Interviewer: The target is a phage tail assembly protein from Mycobacteroides chelonae: MSNVFTLDSYREEVEREFAPFKLQITEDVTLTLRNLIRIPETKRKKAFSLIEELQDVKASDSRDISDNGDSLDLAAAIGLQLIPLVADNETVANQLVEAIRDDVPLIMKVLEGWMEATQVGEATSSEG

The starting nanobody is: EVQLVESGGGLVQAGGSLRLSCVASGITFAFSRRAWYRQPPGNERDWVATISITGTKYADSVKGRFTVSRDNAKNTLYLQMNSLEPEDTATYYCWDAWRNIWGQGTLVTVSS

Here is the predicted structure of the unmutated complex.
Amino acid sequence: MSNVFTLDSYREEVEREFAPFKLQITEDVTLTLRNLIRIPETKRKKAFSLIEELQDVKASDSRDISDNGDSLDLAAAIGLQLIPLVADNETVANQLVEAIRDDVPLIMKVLEGWMEATQVGEATSSEG
Amino acid sequence: EVQLVESGGGLVQAGGSLRLSCVASGITFAFSRRAWYRQPPGNERDWVATISITGTKYADSVKGRFTVSRDNAKNTLYLQMNSLEPEDTATYYCWDAWRNIWGQGTLVTVSS
Repeated sequence: MSNVFTLDSYREEVEREFAPFKLQITEDVTLTLRNLIRIPETKRKKAFSLIEELQDVKASDSRDISDNGDSLDLAAAIGLQLIPLVADNETVANQLVEAIRDDVPLIMKVLEGWMEATQVGEATSSEG
Repeated sequence: EVQLVESGGGLVQAGGSLRLSCVASGITFAFSRRAWYRQPPGNERDWVATISITGTKYADSVKGRFTVSRDNAKNTLYLQMNSLEPEDTATYYCWDAWRNIWGQGTLVTVSS
């Protein structure tokens, strides 16, 4: 048999290996947050910068326990900027941001859910 | 809970090589910044190398001799150390920025 492969089968492999995070916002609305590898090139530089900034904030909070609340607020603020950049639908993403912007624990739950899904996609060892 | 465990340290003669491993247990962020630091006897912890989504960076003292890499399938960070010198003697620690956690360290002793 030849080594001819279909583009659709490769798309399915990539989608499986770099799976998105899907968040049901309402019964009828689901927002997809893309794996970082699959975001559009035009958004990639800013998204990577925000990821690095987020990690800078998280790394610095261990020096001052009295500032743990401030560090979490900063991380949440960065996360709110990141959501529209990685989302498949910017309008829906902005609606989510407006709905949760004052609820830091909820923002962090969304961000952590996305991060966990990204780990699965990054684990590129799956043979699919 | 995520924990980091380093291994691969030991006694080696100058000019030799070692590969350190840092295994993470638990669910980690695949794009996390991870780094190696070292603490020479009686000194403060110094940065050695970093691997992140944007690439790798090295302290000037180890460029060309050390290589940091990661295997996300095994949740393992590596440090390949070549052309070792006595001043590389230290306890080596790995660090994960996303969780802001450290391993307990592995001792490397380079004899002249």

Where do they meet?

Designer: Numbering each chain sequentially, the binder's CDR loops cover helical target residues around F48 to K58 and near M115, plus the loop at T118 and Q119. All structures and binding outcomes here are computed predictions, not measurements.

Interviewer: What does S32F do in CDR1?

Designer: S32 only grazes target Q55. The mutant ranks far worse, with no reliable placement on the target. There may be too little room for a ring.

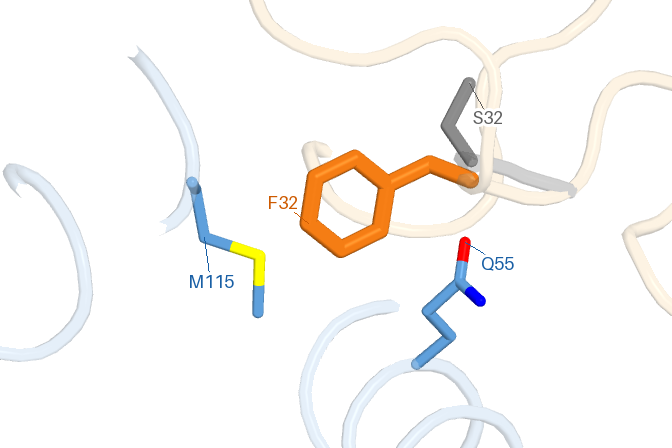
S32F overlaid on the earlier pose, with the old side chain gray, the new orange, and target Q55 and M115 blue. In every panel, a dashed line is a polar contact in that particular model; a bond that most other predictions lack is treated as absent in the text.

Interviewer: And F31I next door?

Designer: F31 rests against target L36, I37 and T118. Predicted affinity rises, making this the current lead. The binder shifts, and I31 meets target I51, W114, M115 and T118, with a backbone hydrogen bond to Q55. The smaller, branched side chain probably fits this hydrophobic patch better.

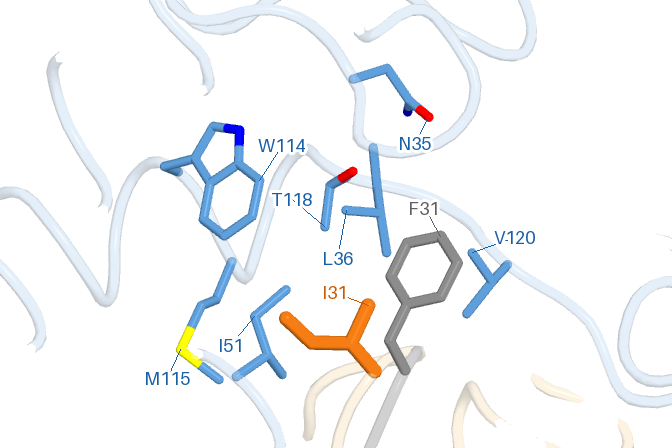
F31I among target L36, I51, W114 and M115.

Interviewer: Building on that, S32A/R33G?

Designer: S32 brushes target Q55, while R33 forms salt bridges with target E52 and D56. The pair is predicted to be very damaging, leaving no credible complex. Losing the positive charge is a plausible cause, though neither swap is isolated.

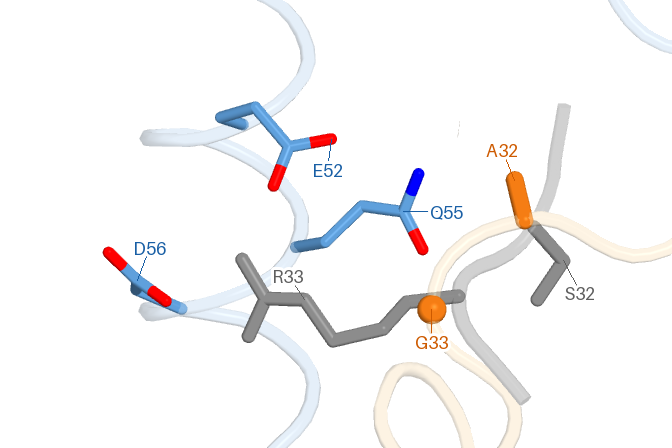
S32A/R33G overlaid on the earlier pose, near target E52, Q55 and D56.

Interviewer: What about G55D/W98Q?

Designer: G55 in CDR2 makes no lasting contact; W98 in CDR3 lies against target L54, K58, M108, E112 and M115. This ranks far worse and finds no settled orientation. Glutamine probably cannot replace tryptophan's broad surface, although the aspartate may also hurt.

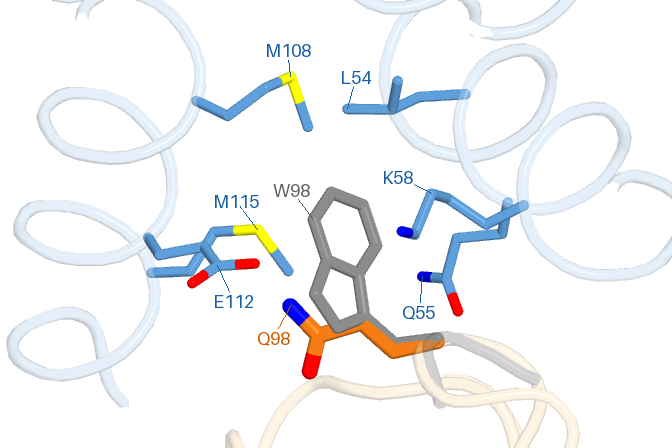
W98Q overlaid on the earlier pose, near target L54, K58 and M115.

Interviewer: How does T28K/A30Q/T54I fare?

Designer: T28 has no steady partner, A30 skims target T118 to V120, and T54 in CDR2 touches target E52. Predicted affinity falls sharply. Without a dependable complex, the contacts cannot explain why.

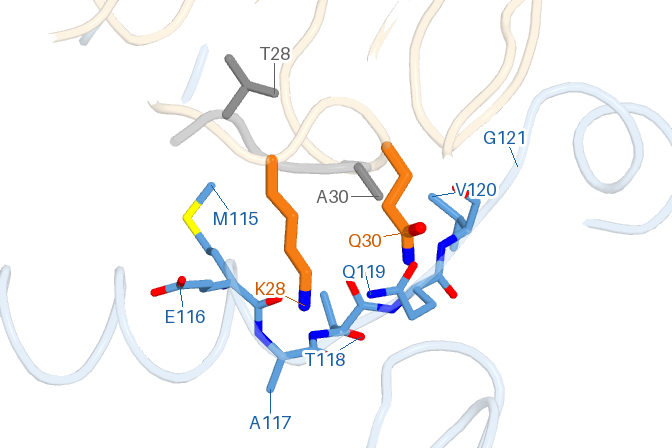
T28K/A30Q overlaid on the earlier pose, along target M115 to G121.

Interviewer: And A30Q alone, at that lightly touching position?

Designer: It is predicted to be tolerated, ranking about level, and is not kept. Q30 hydrogen-bonds to target Q119 and the V120 backbone without evident benefit. The previous loss therefore seems to involve T28K, T54I or the combination.

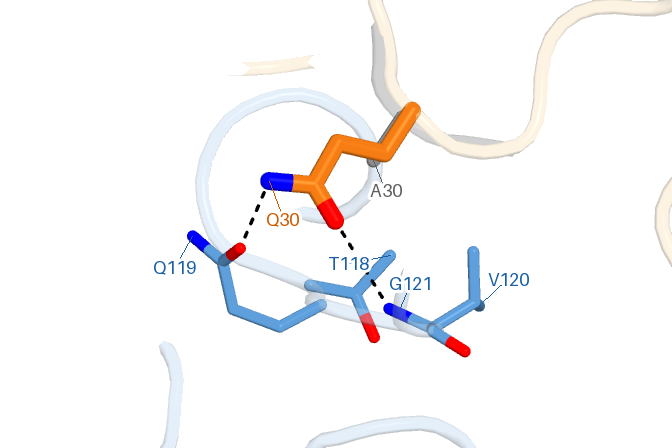
A30Q beside target Q119 and V120.

Interviewer: What happens with R33Y/G55E?

Designer: R33 pairs with target E52 and D56, while G55 sits free. The swaps are predicted to impair binding severely, and no clear pose emerges. Removing a positive charge and adding a negative one probably suits this acidic surface poorly.

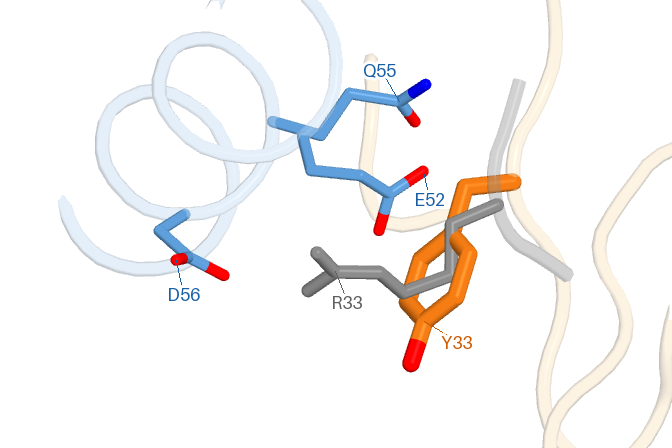
R33Y overlaid on the earlier pose, near target E52 and D56.

Interviewer: And F29T/A30Q/R33K, all in CDR1?

Designer: F29 contacts target E112, M115 and E116, A30 skims the target loop, and R33 holds its salt bridges. This ranks better and becomes the current lead. In a shifted pose, T29 touches target M115, Q30 meets target V120, and K33 keeps the bridges. Binder S52 gains a hydrogen bond to target E52. The repositioning may help, but no single swap earns the credit.

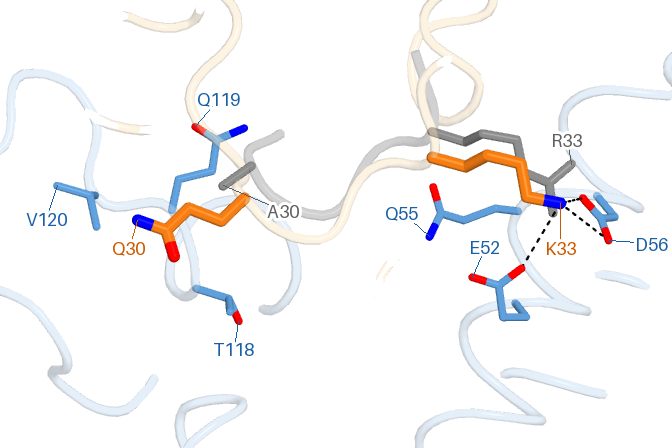
A30Q/R33K with target E52, D56 and V120.

Interviewer: From there, S32Y/K33R/S52G?

Designer: S32 grazes target Q55, K33 bridges the target's acidic pair, and S52 bonds to target E52. Predicted affinity drops steeply. The binder moves: Y32 reaches target M115 and E116, R33 keeps the bridges, and G52 loses contact. Binder I31 also leaves target W114, so the new contacts may come at the expense of better ones.

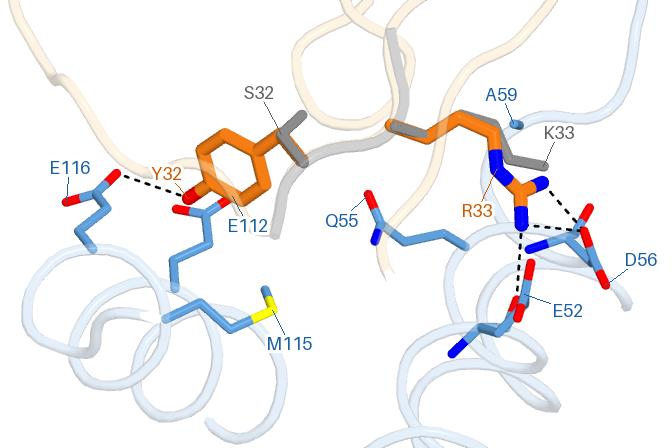
S32Y/K33R near target E52, D56 and E116, with the old binder overlaid on the new pose.

Interviewer: What of K33R/S52Y?

Designer: Both original residues engage target E52. The mutant ranks far worse, with no trustworthy placement. Arginine fits in earlier designs, so I suspect the bulky tyrosine.

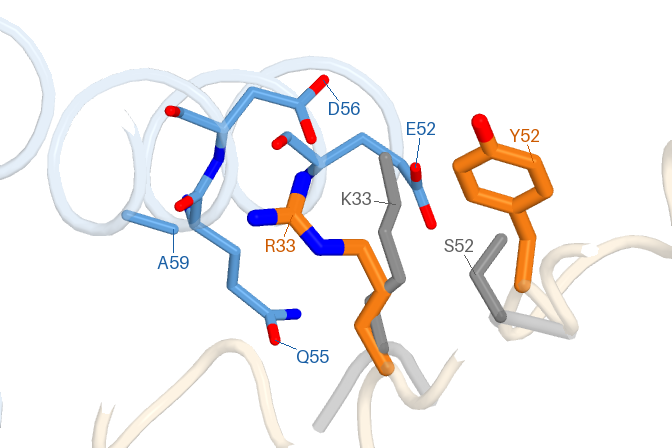
K33R/S52Y overlaid on the earlier pose, near target E52 and D56.

Interviewer: And T29K/I31K?

Designer: T29 touches target M115, and I31 nestles among target L36, W114, M115 and T118. These swaps are predicted to be highly damaging, and the pose becomes uncertain. Burying lysine's charge in that hydrophobic patch would probably be costly.

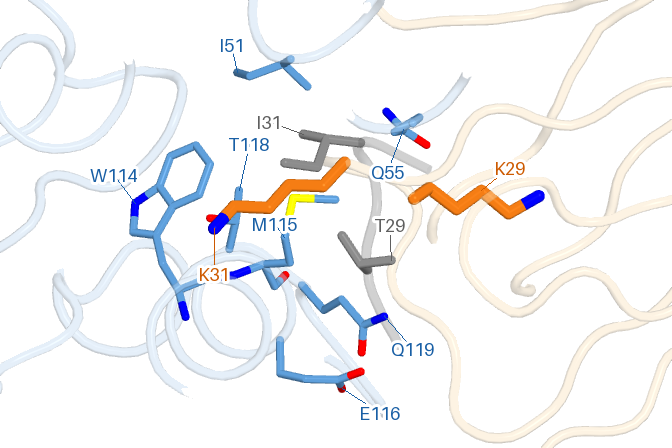
T29K/I31K overlaid on the earlier pose, near target W114, M115 and T118.

Interviewer: How about T29F/Q30D/I31F?

Designer: T29 and I31 sit on that same patch, with Q30 against target V120. It ranks much worse. F29 contacts target M115 and T118, and D30 bonds to the target's V120 backbone, but F31 lacks isoleucine's contacts with target W114, M115 and T118. That echoes the earlier preference for isoleucine, though the other swaps may contribute.

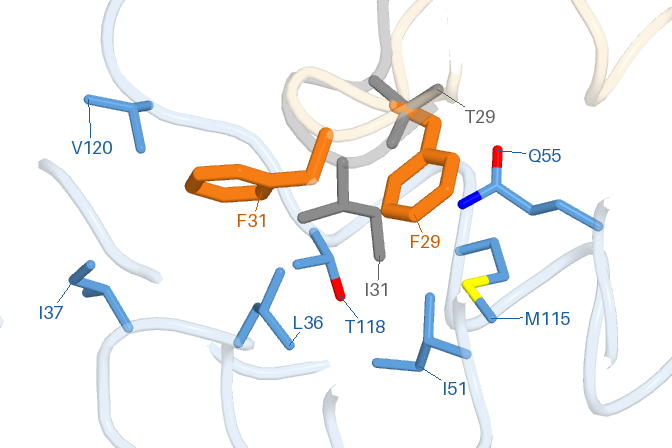
T29F/I31F among target L36, M115, T118 and V120.

Interviewer: What does T28Y/I53K/A97V do?

Designer: I53 in CDR2 lies against target L36, F48 and I51; T28 and CDR3's A97 make only glancing contact. Predicted affinity falls a long way, with no convincing complex. A charge on that nonpolar surface is the likeliest problem.

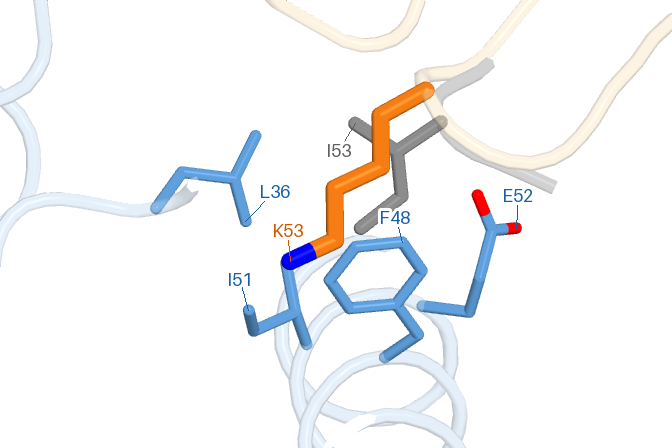
I53K overlaid on the earlier pose, near target L36, F48 and I51.

Interviewer: And I27V/T54I?

Designer: I27 in CDR1 now has no stable contact, and T54 leans on target E52. The ranking is essentially unchanged, so the current lead stays. V27 reaches target E116 and I54 still touches target E52, apparently adding little.

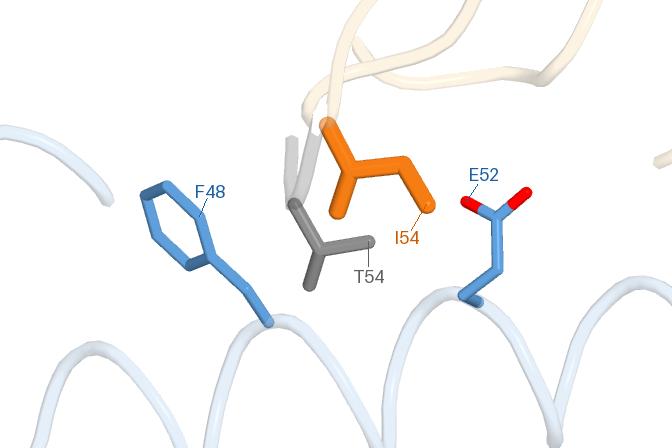
T54I beside target F48 and E52.

Interviewer: What about T28I/I53G/A97G?

Designer: Again, I53 covers the patch around target F48, while T28 and A97 hardly touch. This is predicted to impair binding greatly, and no pose is dependable. Glycine removes the hydrophobic side chain at 53 and may loosen both loops.

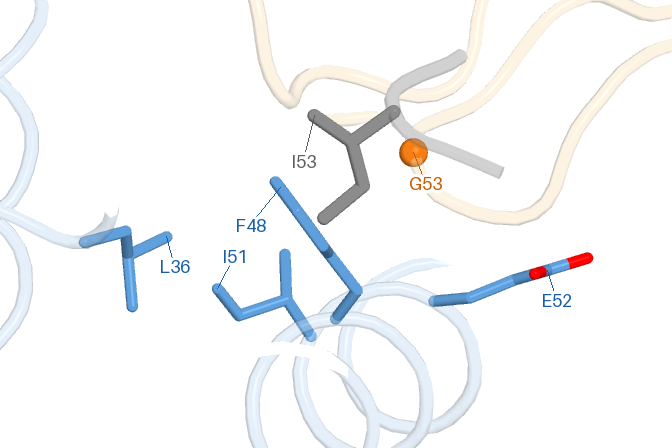
I53G near target L36, F48 and I51.

Interviewer: And T54I/T56E in CDR2?

Designer: T54 rests on target E52, and T56 has no regular partner. The pair is predicted to be advantageous and becomes the current lead. I54 contacts target F48 as well as E52, while E56 hydrogen-bonds to target S126. Binder framework residue A73 gains a backbone bond to target E122. Since T54I makes little difference alongside I27V, the gain may need the glutamate.

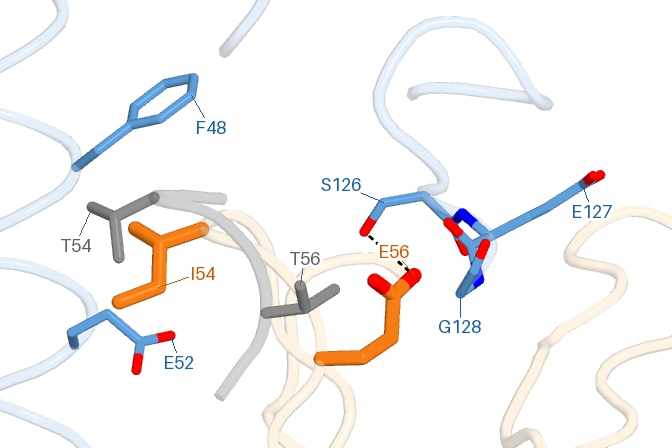
T54I/T56E with target F48, E52 and S126.

Interviewer: What if Q30A/I54T restores those starting residues?

Designer: Q30 now bonds to target Q119 and the backbone of V120 and G121; I54 touches target F48 and E52. The mutant ranks far worse. A30 only touches target V120, and T54 bonds to target E52 but misses F48. Framework bonds to target G121 and E122 also vanish, so a looser hold on that loop may contribute.

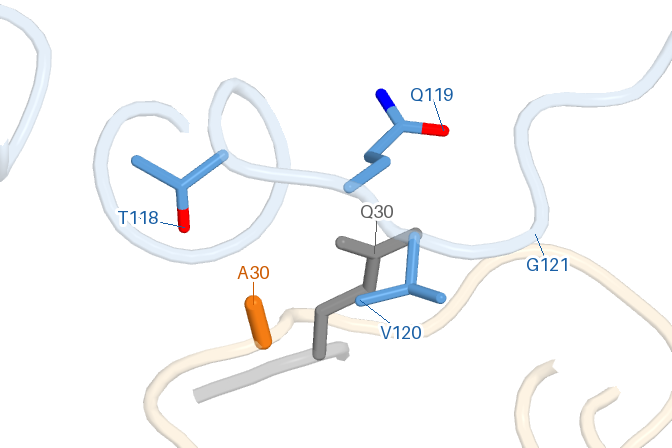
Q30A beside target Q119, V120 and G121.

Interviewer: And Q30A/K33R/E56T?

Designer: Q30 holds the target loop, K33 pairs with target E52 and D56, and E56 bonds to target S126. Predicted affinity falls heavily, leaving no reliable pose. Lost hydrogen bonds could explain it, but the swaps cannot be separated.

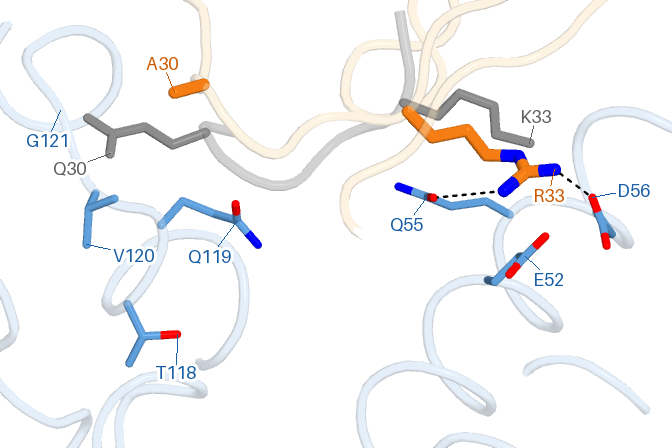
Q30A/K33R overlaid on the earlier pose, near target E52, D56 and Q119.

Interviewer: How does T28E/S52R/Y58H fare?

Designer: T28 brushes target E116, S52 bonds to target E52, and Y58 in CDR2 makes no steady contact. It ranks far worse, without a clear placement. Arginine may crowd position 52 despite its complementary charge, or target E116 may repel the new glutamate.

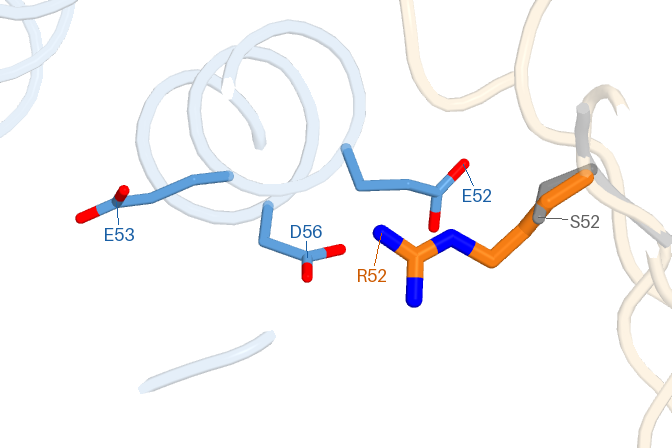
S52R overlaid on the earlier pose, near target E52, E53 and D56.

Interviewer: Which design is best overall?

Designer: The one carrying F29T/A30Q/F31I/R33K/T54I/T56E, which ranks far better than the start and has a confidently modelled interface: EVQLVESGGGLVQAGGSLRLSCVASGITTQISKRAWYRQPPGNERDWVATISIIGEKYADSVKGRFTVSRDNAKNTLYLQMNSLEPEDTATYYCWDAWRNIWGQGTLVTVSS

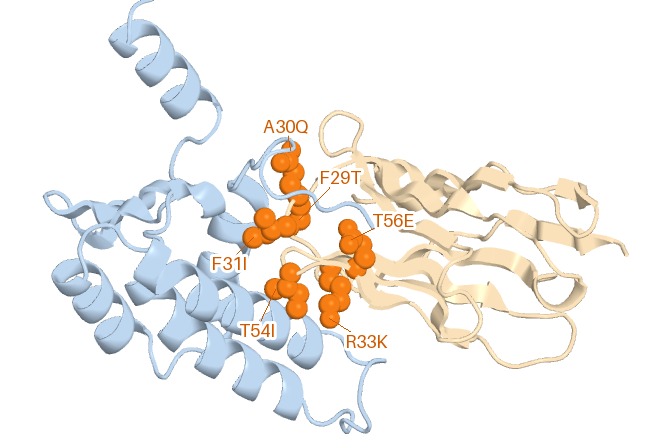
The final complex, with the target pale blue, the binder pale orange and the changed side chains as orange spheres.

Interviewer: So what does this target want from a binder?

Designer: The predictions favor hydrophobic anchors: isoleucine at 31 against target W114 and M115, isoleucine at 53 against target L36, F48 and I51, and tryptophan at 98 beside target L54 and K58. They favor a positive charge at 33 facing target E52 and D56, lysine in the best design. Around these, that design has Q30 bonding to the target loop, I54 on target F48, and E56 reaching target S126.

They disfavor large residues replacing the serines at 32 and 52, charge or lost bulk at the anchors, and removal of the salt bridges. Most of this is inferred from combined swaps; only the preferences for isoleucine at 31 and serine at 32, each over phenylalanine, rest on single ones.